Substitutions in a nanobody directed at ribosomal protein bS20

The target was small ribosomal subunit protein bS20 from Borreliaceae: MGNNPSALKRARQNLKRNLRNVSVKSELKTIEKRCMNLIREGKKEEALEFFKFVSKKLDTAARKRIIHRNKAARKKSNLSILLLR

The starting nanobody, numbered sequentially along its chain, was: EVQLVESGGGLVQPGGSLRLSCAASGFTFYHFSVIHWVRRAPGKGEELVARLIYYDGETYYADSVKGRFTISADISKNTAYLQMNSLRVEDTAVYYCARVVSNFYYPSDPSYNLHWGQGTLVTVSS

The predicted pose of the binder on its target:
């Protein structure tokens, strides 16, 4: 089977999409971890401001279908509960 | 304008080493940056070689390069690196640096677009 130029183009587009999605998911995991660390360090005011950033990123990722909307809602809820204590 | 410029490629003998650089302009790498190195060998598709999550240093390497390649970044120089050791003929490829520009650093780009450089050619040959 020889290479098909259209198949090569589709493979490249699929890789780009995959790298975009992995990048966003990895960033989300990291900024959630940072938010949790701010809470653990007792920096509640800083954590509240950072939570706004994390929430916007989660919402955007859900809107772009990188993560499911239920996953975004669950993560925001868990963080907000910890922050309100 | 967002740009990534790869450099450091060249001709090297099997067993040799090269260090690739990826200089960013129009945006800055930051603590939460996720950086990829991708390669395209002649006649083949693109392969993810390495990924770095800068904040906690988490890395990924393709099995074919594990133990030989090291990804790193220096935010103060706005540059990412790929150290390639014990090079083999099958490592011959054009190497690209890739990154998603996100709303955090680049509010005018809400699409989470993946940006690639033009690539740098690495040729491993006797």
């Amino acid at each position: 089977m020889g290479n098909n130029p259209s198949a090569l183009k589709r493979a490249r587009q699929n890789l780009k999409r995959n790298l975009r999605n992995v990048s966003v998911k990895s960033e989300l995991k990291t900024i959630e971890k940072r938010c949790m660390n701010l809470i653990r360090e007792g920096k509640k005011e800083e954590a509240l401001e950072f939570f706004k950033f994390v929430s916007k990123k989660l919402d955007t990722a859900a809107r772009k279908r990188i993560i499911h909307r239920n996953k975004a809602a669950r993560k925001k809820s868990n963080l907000s509960i910890l922050l309100l204590r | 304008e967002v740009q990534l410029v790869e450099s450091g490629g060249g001709l090297v003998q099997p067993g040799g080493s090269l260090r690739l650089s990826c200089a960013a302009s129009g945006f800055t790498f930051y603590h939460f940056s996720v950086i990829h190195w991708v390669r395209r060998a002649p006649g083949k598709g693109e392969e993810l070689v390495a990924r770095l999550i800068y904040y906690d240093g988490e890395t990924y390497y393709a099995d074919s390069v594990k133990g030989r390649f090291t990804i790193s970044a220096d935010i103060s120089k706005n540059t990412a690196y790929l150290q390639m050791n014990s090079l083999r003929v099958e490592d011959t490829a054009v190497y690209y640096c890739a990154r998603v520009v996100s709303n955090f650093y680049y509010p005018s780009d809400p699409s989470y677009n993946l940006h690639w450089g033009q690539g740098t050619l690495v040729t491993v040959s006797s």

All structures and effects reported here were predicted by a model, not measured, and real binding may differ.

The first variant, Y55L/S111G, left predicted binding essentially unchanged. In CDR2, leucine rested against target T30 as the tyrosine had, suggesting that this contact did not require an aromatic ring. In CDR3, glycine gave up only a glancing contact with target K64. The starting sequence remained the working design.

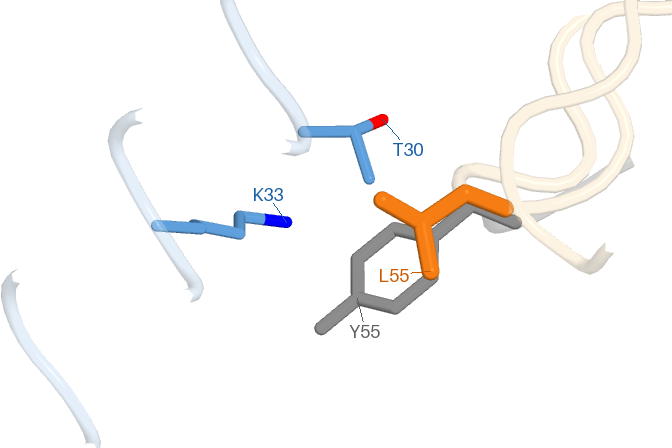
Y55L is shown near target T30 and K33, with the old side chain in gray, the new one in orange and target residues in blue. These views use one predicted model apiece and draw its polar contacts as dashes; some don't hold up in repeat predictions, and the text doesn't count them.

L114I was predicted to impair binding severely. The original CDR3 leucine lay against K16 and L19 on a target helix, whereas the isoleucine variant could not be placed reliably on the target. Because the two side chains are equally large and similarly hydrophobic, shape probably mattered: isoleucine branches closer to the backbone.

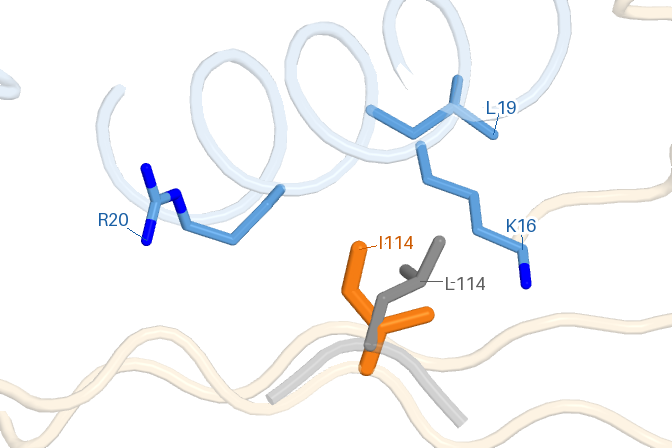
L114I is shown with target K16, L19 and R20.

With I53Q, in CDR2, the nanobody came out far behind in the prediction. The isoleucine had packed against target S26, and no dependable binding arrangement emerged without it. A flexible, polar amide may have been a poor replacement for that nonpolar packing surface.

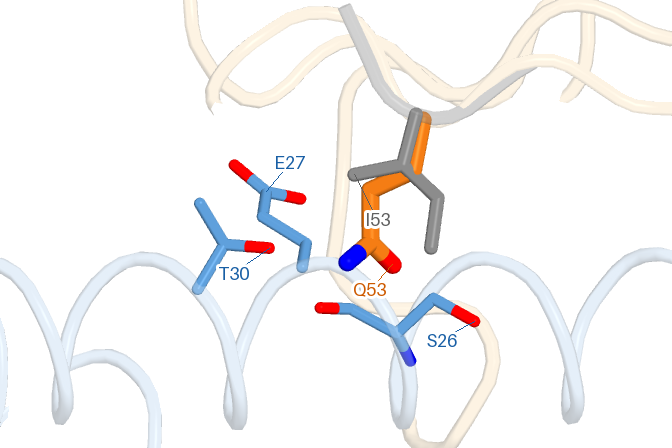
I53Q is shown beside target S26, E27 and T30.

D56E brought a predicted gain and was carried into the working design. The CDR2 aspartate had made no consistent contact with the target, but glutamate formed a salt bridge with target K33. As the charge was unchanged, the additional methylene group probably supplied the reach needed to meet the lysine.

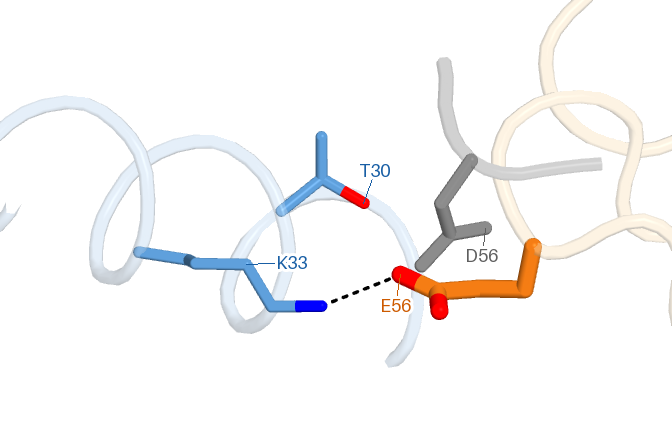
D56E is shown with target T30 and K33.

The combination R51G/E56L/P107N was predicted to be highly damaging, and its position on the target was uncertain. It removed the arginine that lay against target V22, the glutamate paired with target K33 and a CDR3 proline that grazed target K56. The lost CDR2 contacts offered a plausible explanation, although the individual effects could not be separated.

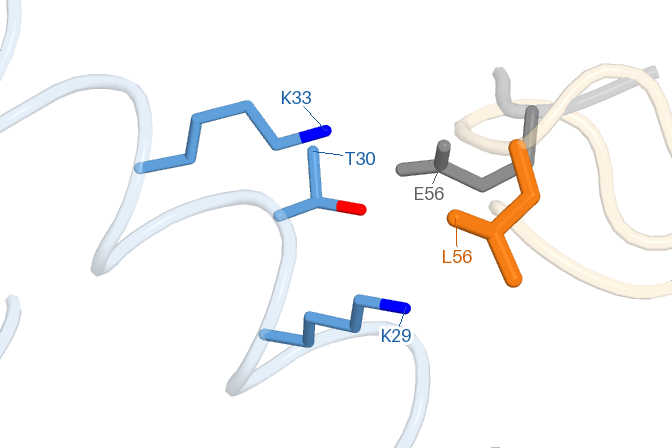
E56L is shown near target K29, T30 and K33.

I53L/S102K/F104W produced a large predicted loss, with no reliable model of the complex. In the working design, binder I53 met target S26, binder S102 hydrogen-bonded to target E27 and K57, and binder F104 lightly touched target F53. A long, positive lysine at 102 may have crowded its site and repelled target K57, but either of the other substitutions could also have been responsible.

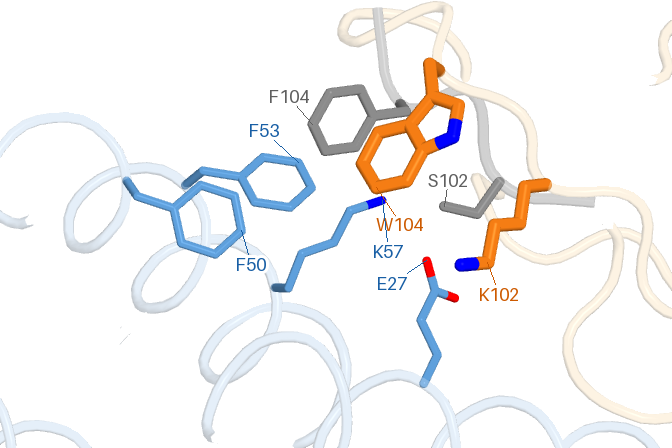
F104W and S102K are shown among target E27, F50, F53 and K57.

Y30G/Y112Q fell far behind the working design in the prediction. In CDR1, Y30 had hydrogen-bonded to target E27, while Y112 in CDR3 had nestled among target V24, K57, T60 and A61. The variant had no well-defined placement. Glycine could not supply the side-chain hydrogen bond, and glutamine was probably unable to cover the nonpolar surface occupied by the ring.

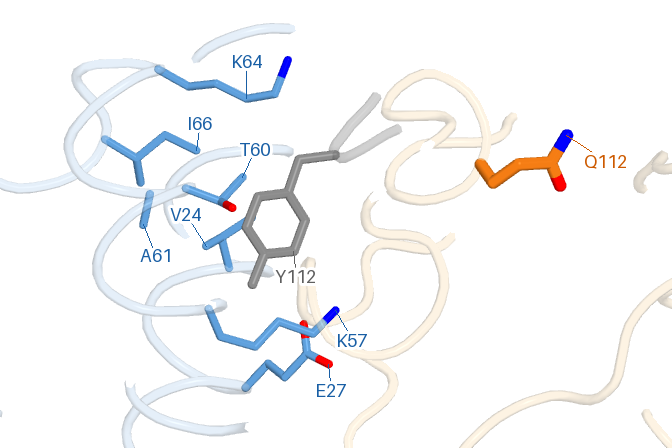
Y112Q is shown with surrounding target residues, including V24, K57, T60 and A61.

I53Y/Y55G/P110I was predicted to improve binding, and all three substitutions joined D56E in the working design. The tyrosine at 53 kept the contact with target S26 and extended to target V22, while glycine at 55 gave up the packing against target T30. In CDR3, P110 had made a backbone hydrogen bond to target K64; isoleucine instead lay against target K57 and T60. Binder F32 also gained contact with target E27. The added packing apparently outweighed what was lost, though no single substitution could be credited.

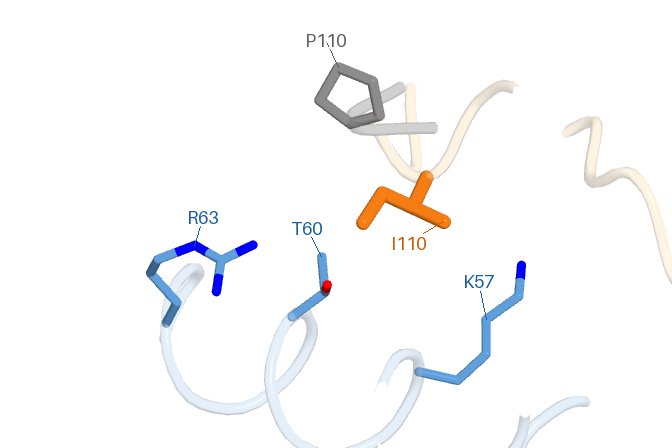
P110I is shown beside target K57, T60 and R63.

For I110E/N113F, the prediction was a heavy loss, and the binding geometry was unresolved. Binder I110 had packed against target K57 and T60, whereas binder N113 had no persistent partner. Glutamate might seem suited to a site near lysine, but the useful contact may have been with the lysine's hydrocarbon stem. The bulky phenylalanine could also have disturbed CDR3.

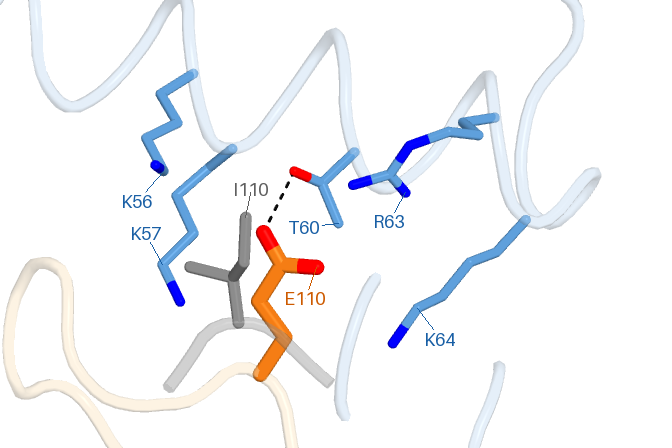
I110E is shown with target K56, K57, T60, R63 and K64.

Y105Q/P107M was predicted to be tolerated without benefit, so the working design was left as it was. Neither tyrosine nor glutamine at 105 engaged the target consistently, and methionine at 107 only brushed target K56, where proline had made no lasting contact. These CDR3 side chains appeared to be peripheral to the interface.

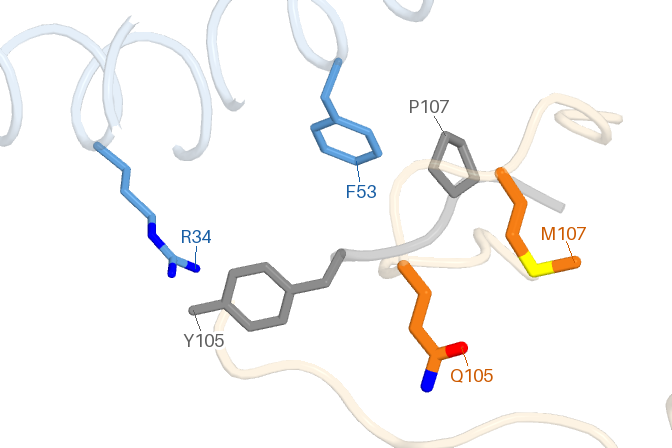
P107M and Y105Q are shown with target R34 and F53.

R51W/Y105P/Y112H was predicted to weaken binding greatly and yielded no trustworthy complex. Binder R51 had rested on target V22. Binder Y112 had contacted target V24, K57, T60, A61, K64 and I66 and hydrogen-bonded to the backbone of that K57. The smaller histidine probably could not both fill this site and reach the backbone, although a bulky tryptophan at 51 or a loop-constraining proline at the noncontacting position 105 may have contributed.

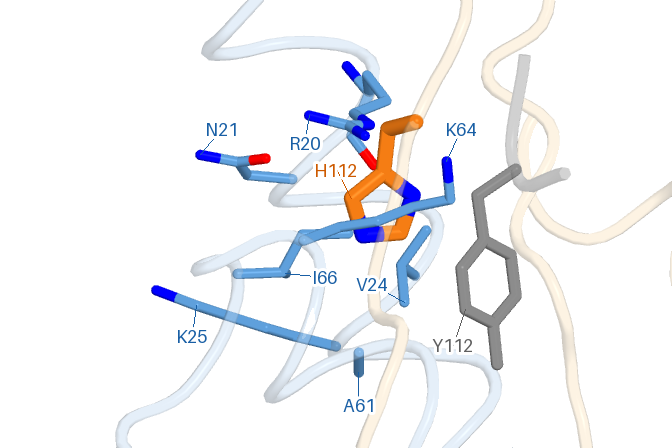
Y112H is shown amid target residues including V24, A61, K64 and I66.

E58K/P107E came out ahead in the prediction and became the working design. Position 107, previously without a stable contact, now formed a backbone hydrogen bond with target K56, while position 58 in CDR2 had no regular partner before or after. Elsewhere, binder E56 gained a hydrogen bond to target S26, and binder Y53 lost its packing there. The new hydrogen bonds may account for the gain, but the contacts did not reveal whether E58K played a part.

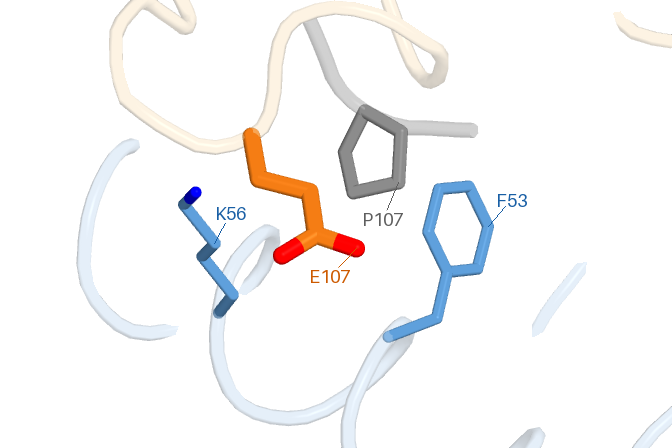
P107E is shown near target F53 and K56.

F32Y/L114R led to a steep predicted loss, leaving the nanobody without a credible placement. In CDR1, F32 had packed against target E27, T30 and I31, where an added hydroxyl may have been hard to accommodate. Binder L114 had lain against target K16, L19 and R20, so arginine would have brought a positive charge between basic residues, a likely source of repulsion.

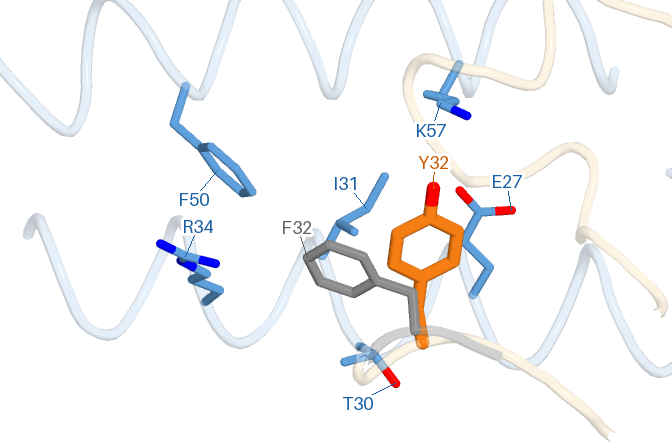
F32Y is shown with nearby target residues, including E27, T30 and I31.

The pair V34Q/S111Y was predicted to be strongly damaging. Binder V34, in CDR1, had sat against target S23, and binder S111 had made a backbone hydrogen bond to target K64. Both replacements were larger and may have crowded the interface, but the modelled complex was too uncertain to show this.

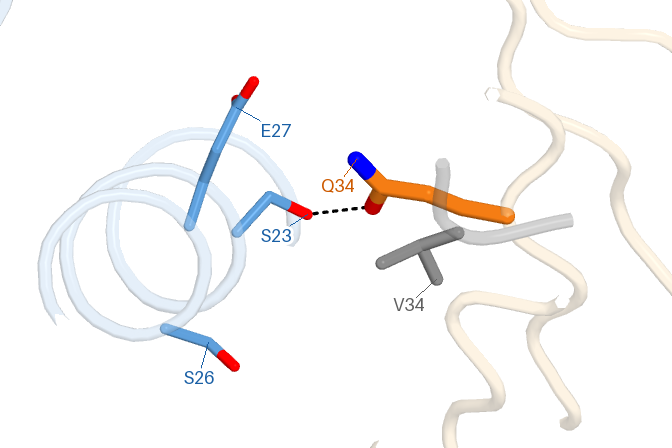
V34Q is shown beside target S23, S26 and E27.

A98I/L114Q was predicted to impair binding and was not retained. Isoleucine at 98 packed against target L19, which alanine had only skimmed. Glutamine at 114 kept the contacts with target K16 and L19 and hydrogen-bonded to the K16 backbone, but no longer packed on target R20. Although binder H36 gained contact with target V22, binder F32 lost target E27, and binder E56 and Y112 lost their hydrogen bonds to target S26 and the target K57 backbone, respectively. The local additions seemed to come at a cost across the wider interface.

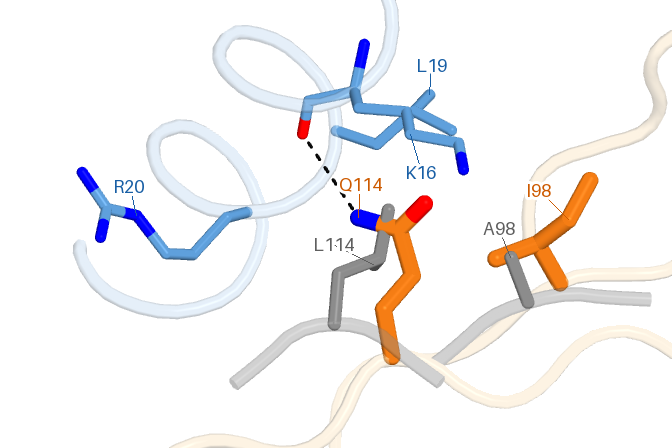
L114Q and A98I are shown with target K16, L19 and R20.

S102T/L114G came out far behind in the prediction, with no convincing bound arrangement. Glycine removed the side chain that had covered target K16, L19 and R20, and threonine added a methyl group where serine had hydrogen-bonded to target E27 and K57. Loss of the leucine was a likely cause, given the other results at 114, but an effect of S102T could not be excluded.

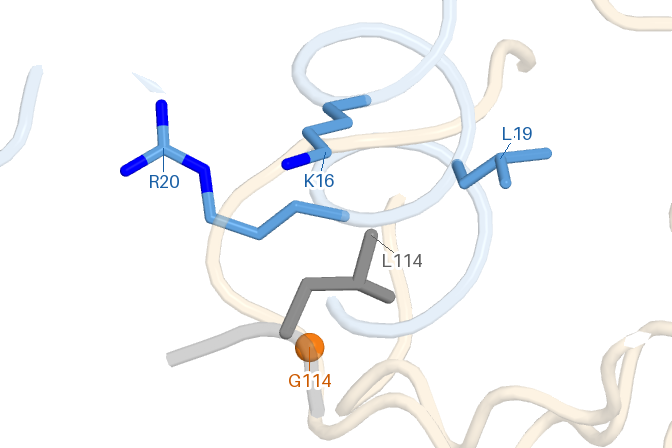
L114G is shown against target K16, L19 and R20.

The best design carried I53Y/Y55G/D56E/E58K/P107E/P110I and was predicted to bind far better than the starting nanobody, with moderate confidence in its modelled interface. Its sequence was: EVQLVESGGGLVQPGGSLRLSCAASGFTFYHFSVIHWVRRAPGKGEELVARLYYGEGKTYYADSVKGRFTISADISKNTAYLQMNSLRVEDTAVYYCARVVSNFYYESDISYNLHWGQGTLVTVSS

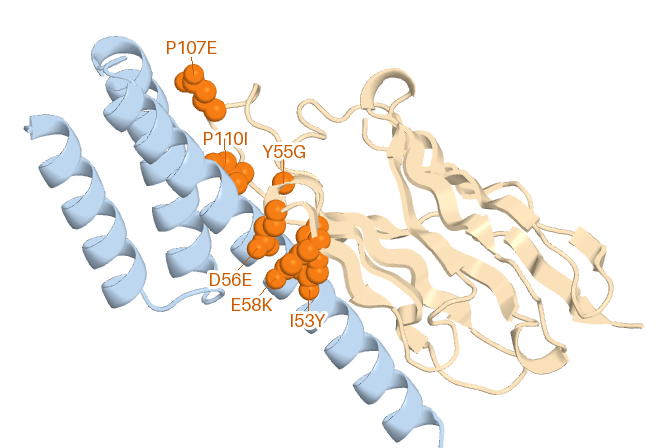
The whole final complex is shown with the target in pale blue, the binder in pale orange and the side chains that differ from the start as orange spheres.

Overall, the predictions favored well-fitted nonpolar and aromatic side chains along the target's helices, even beside lysine and arginine. CDR3 carried much of the interface, with leucine at 114 against target K16, L19 and R20, tyrosine at 112 among target V24, K57, T60 and A61, isoleucine at 110 against target K56, K57 and T60, and a small serine at 102 bridging target E27 and K57. The evidence was firmest for binder L114, since the others were changed only in combinations. In CDR1, the favored design kept phenylalanine at 32 against target E27, T30 and I31 and a compact valine at 34 against target S23.

In CDR2, the predictions favored isoleucine or tyrosine over glutamine at 53, and glutamate over aspartate at 56. That glutamate ultimately hydrogen-bonded to target S26 and paired with target K29 rather than K33. Binder positions 55, 105 and 107 accepted varied side chains. The predictions argued against replacing binder L114, even with isoleucine, and more tentatively against shrinking binder Y112, placing an acid at 110 or enlarging the small residues at 34 and 102.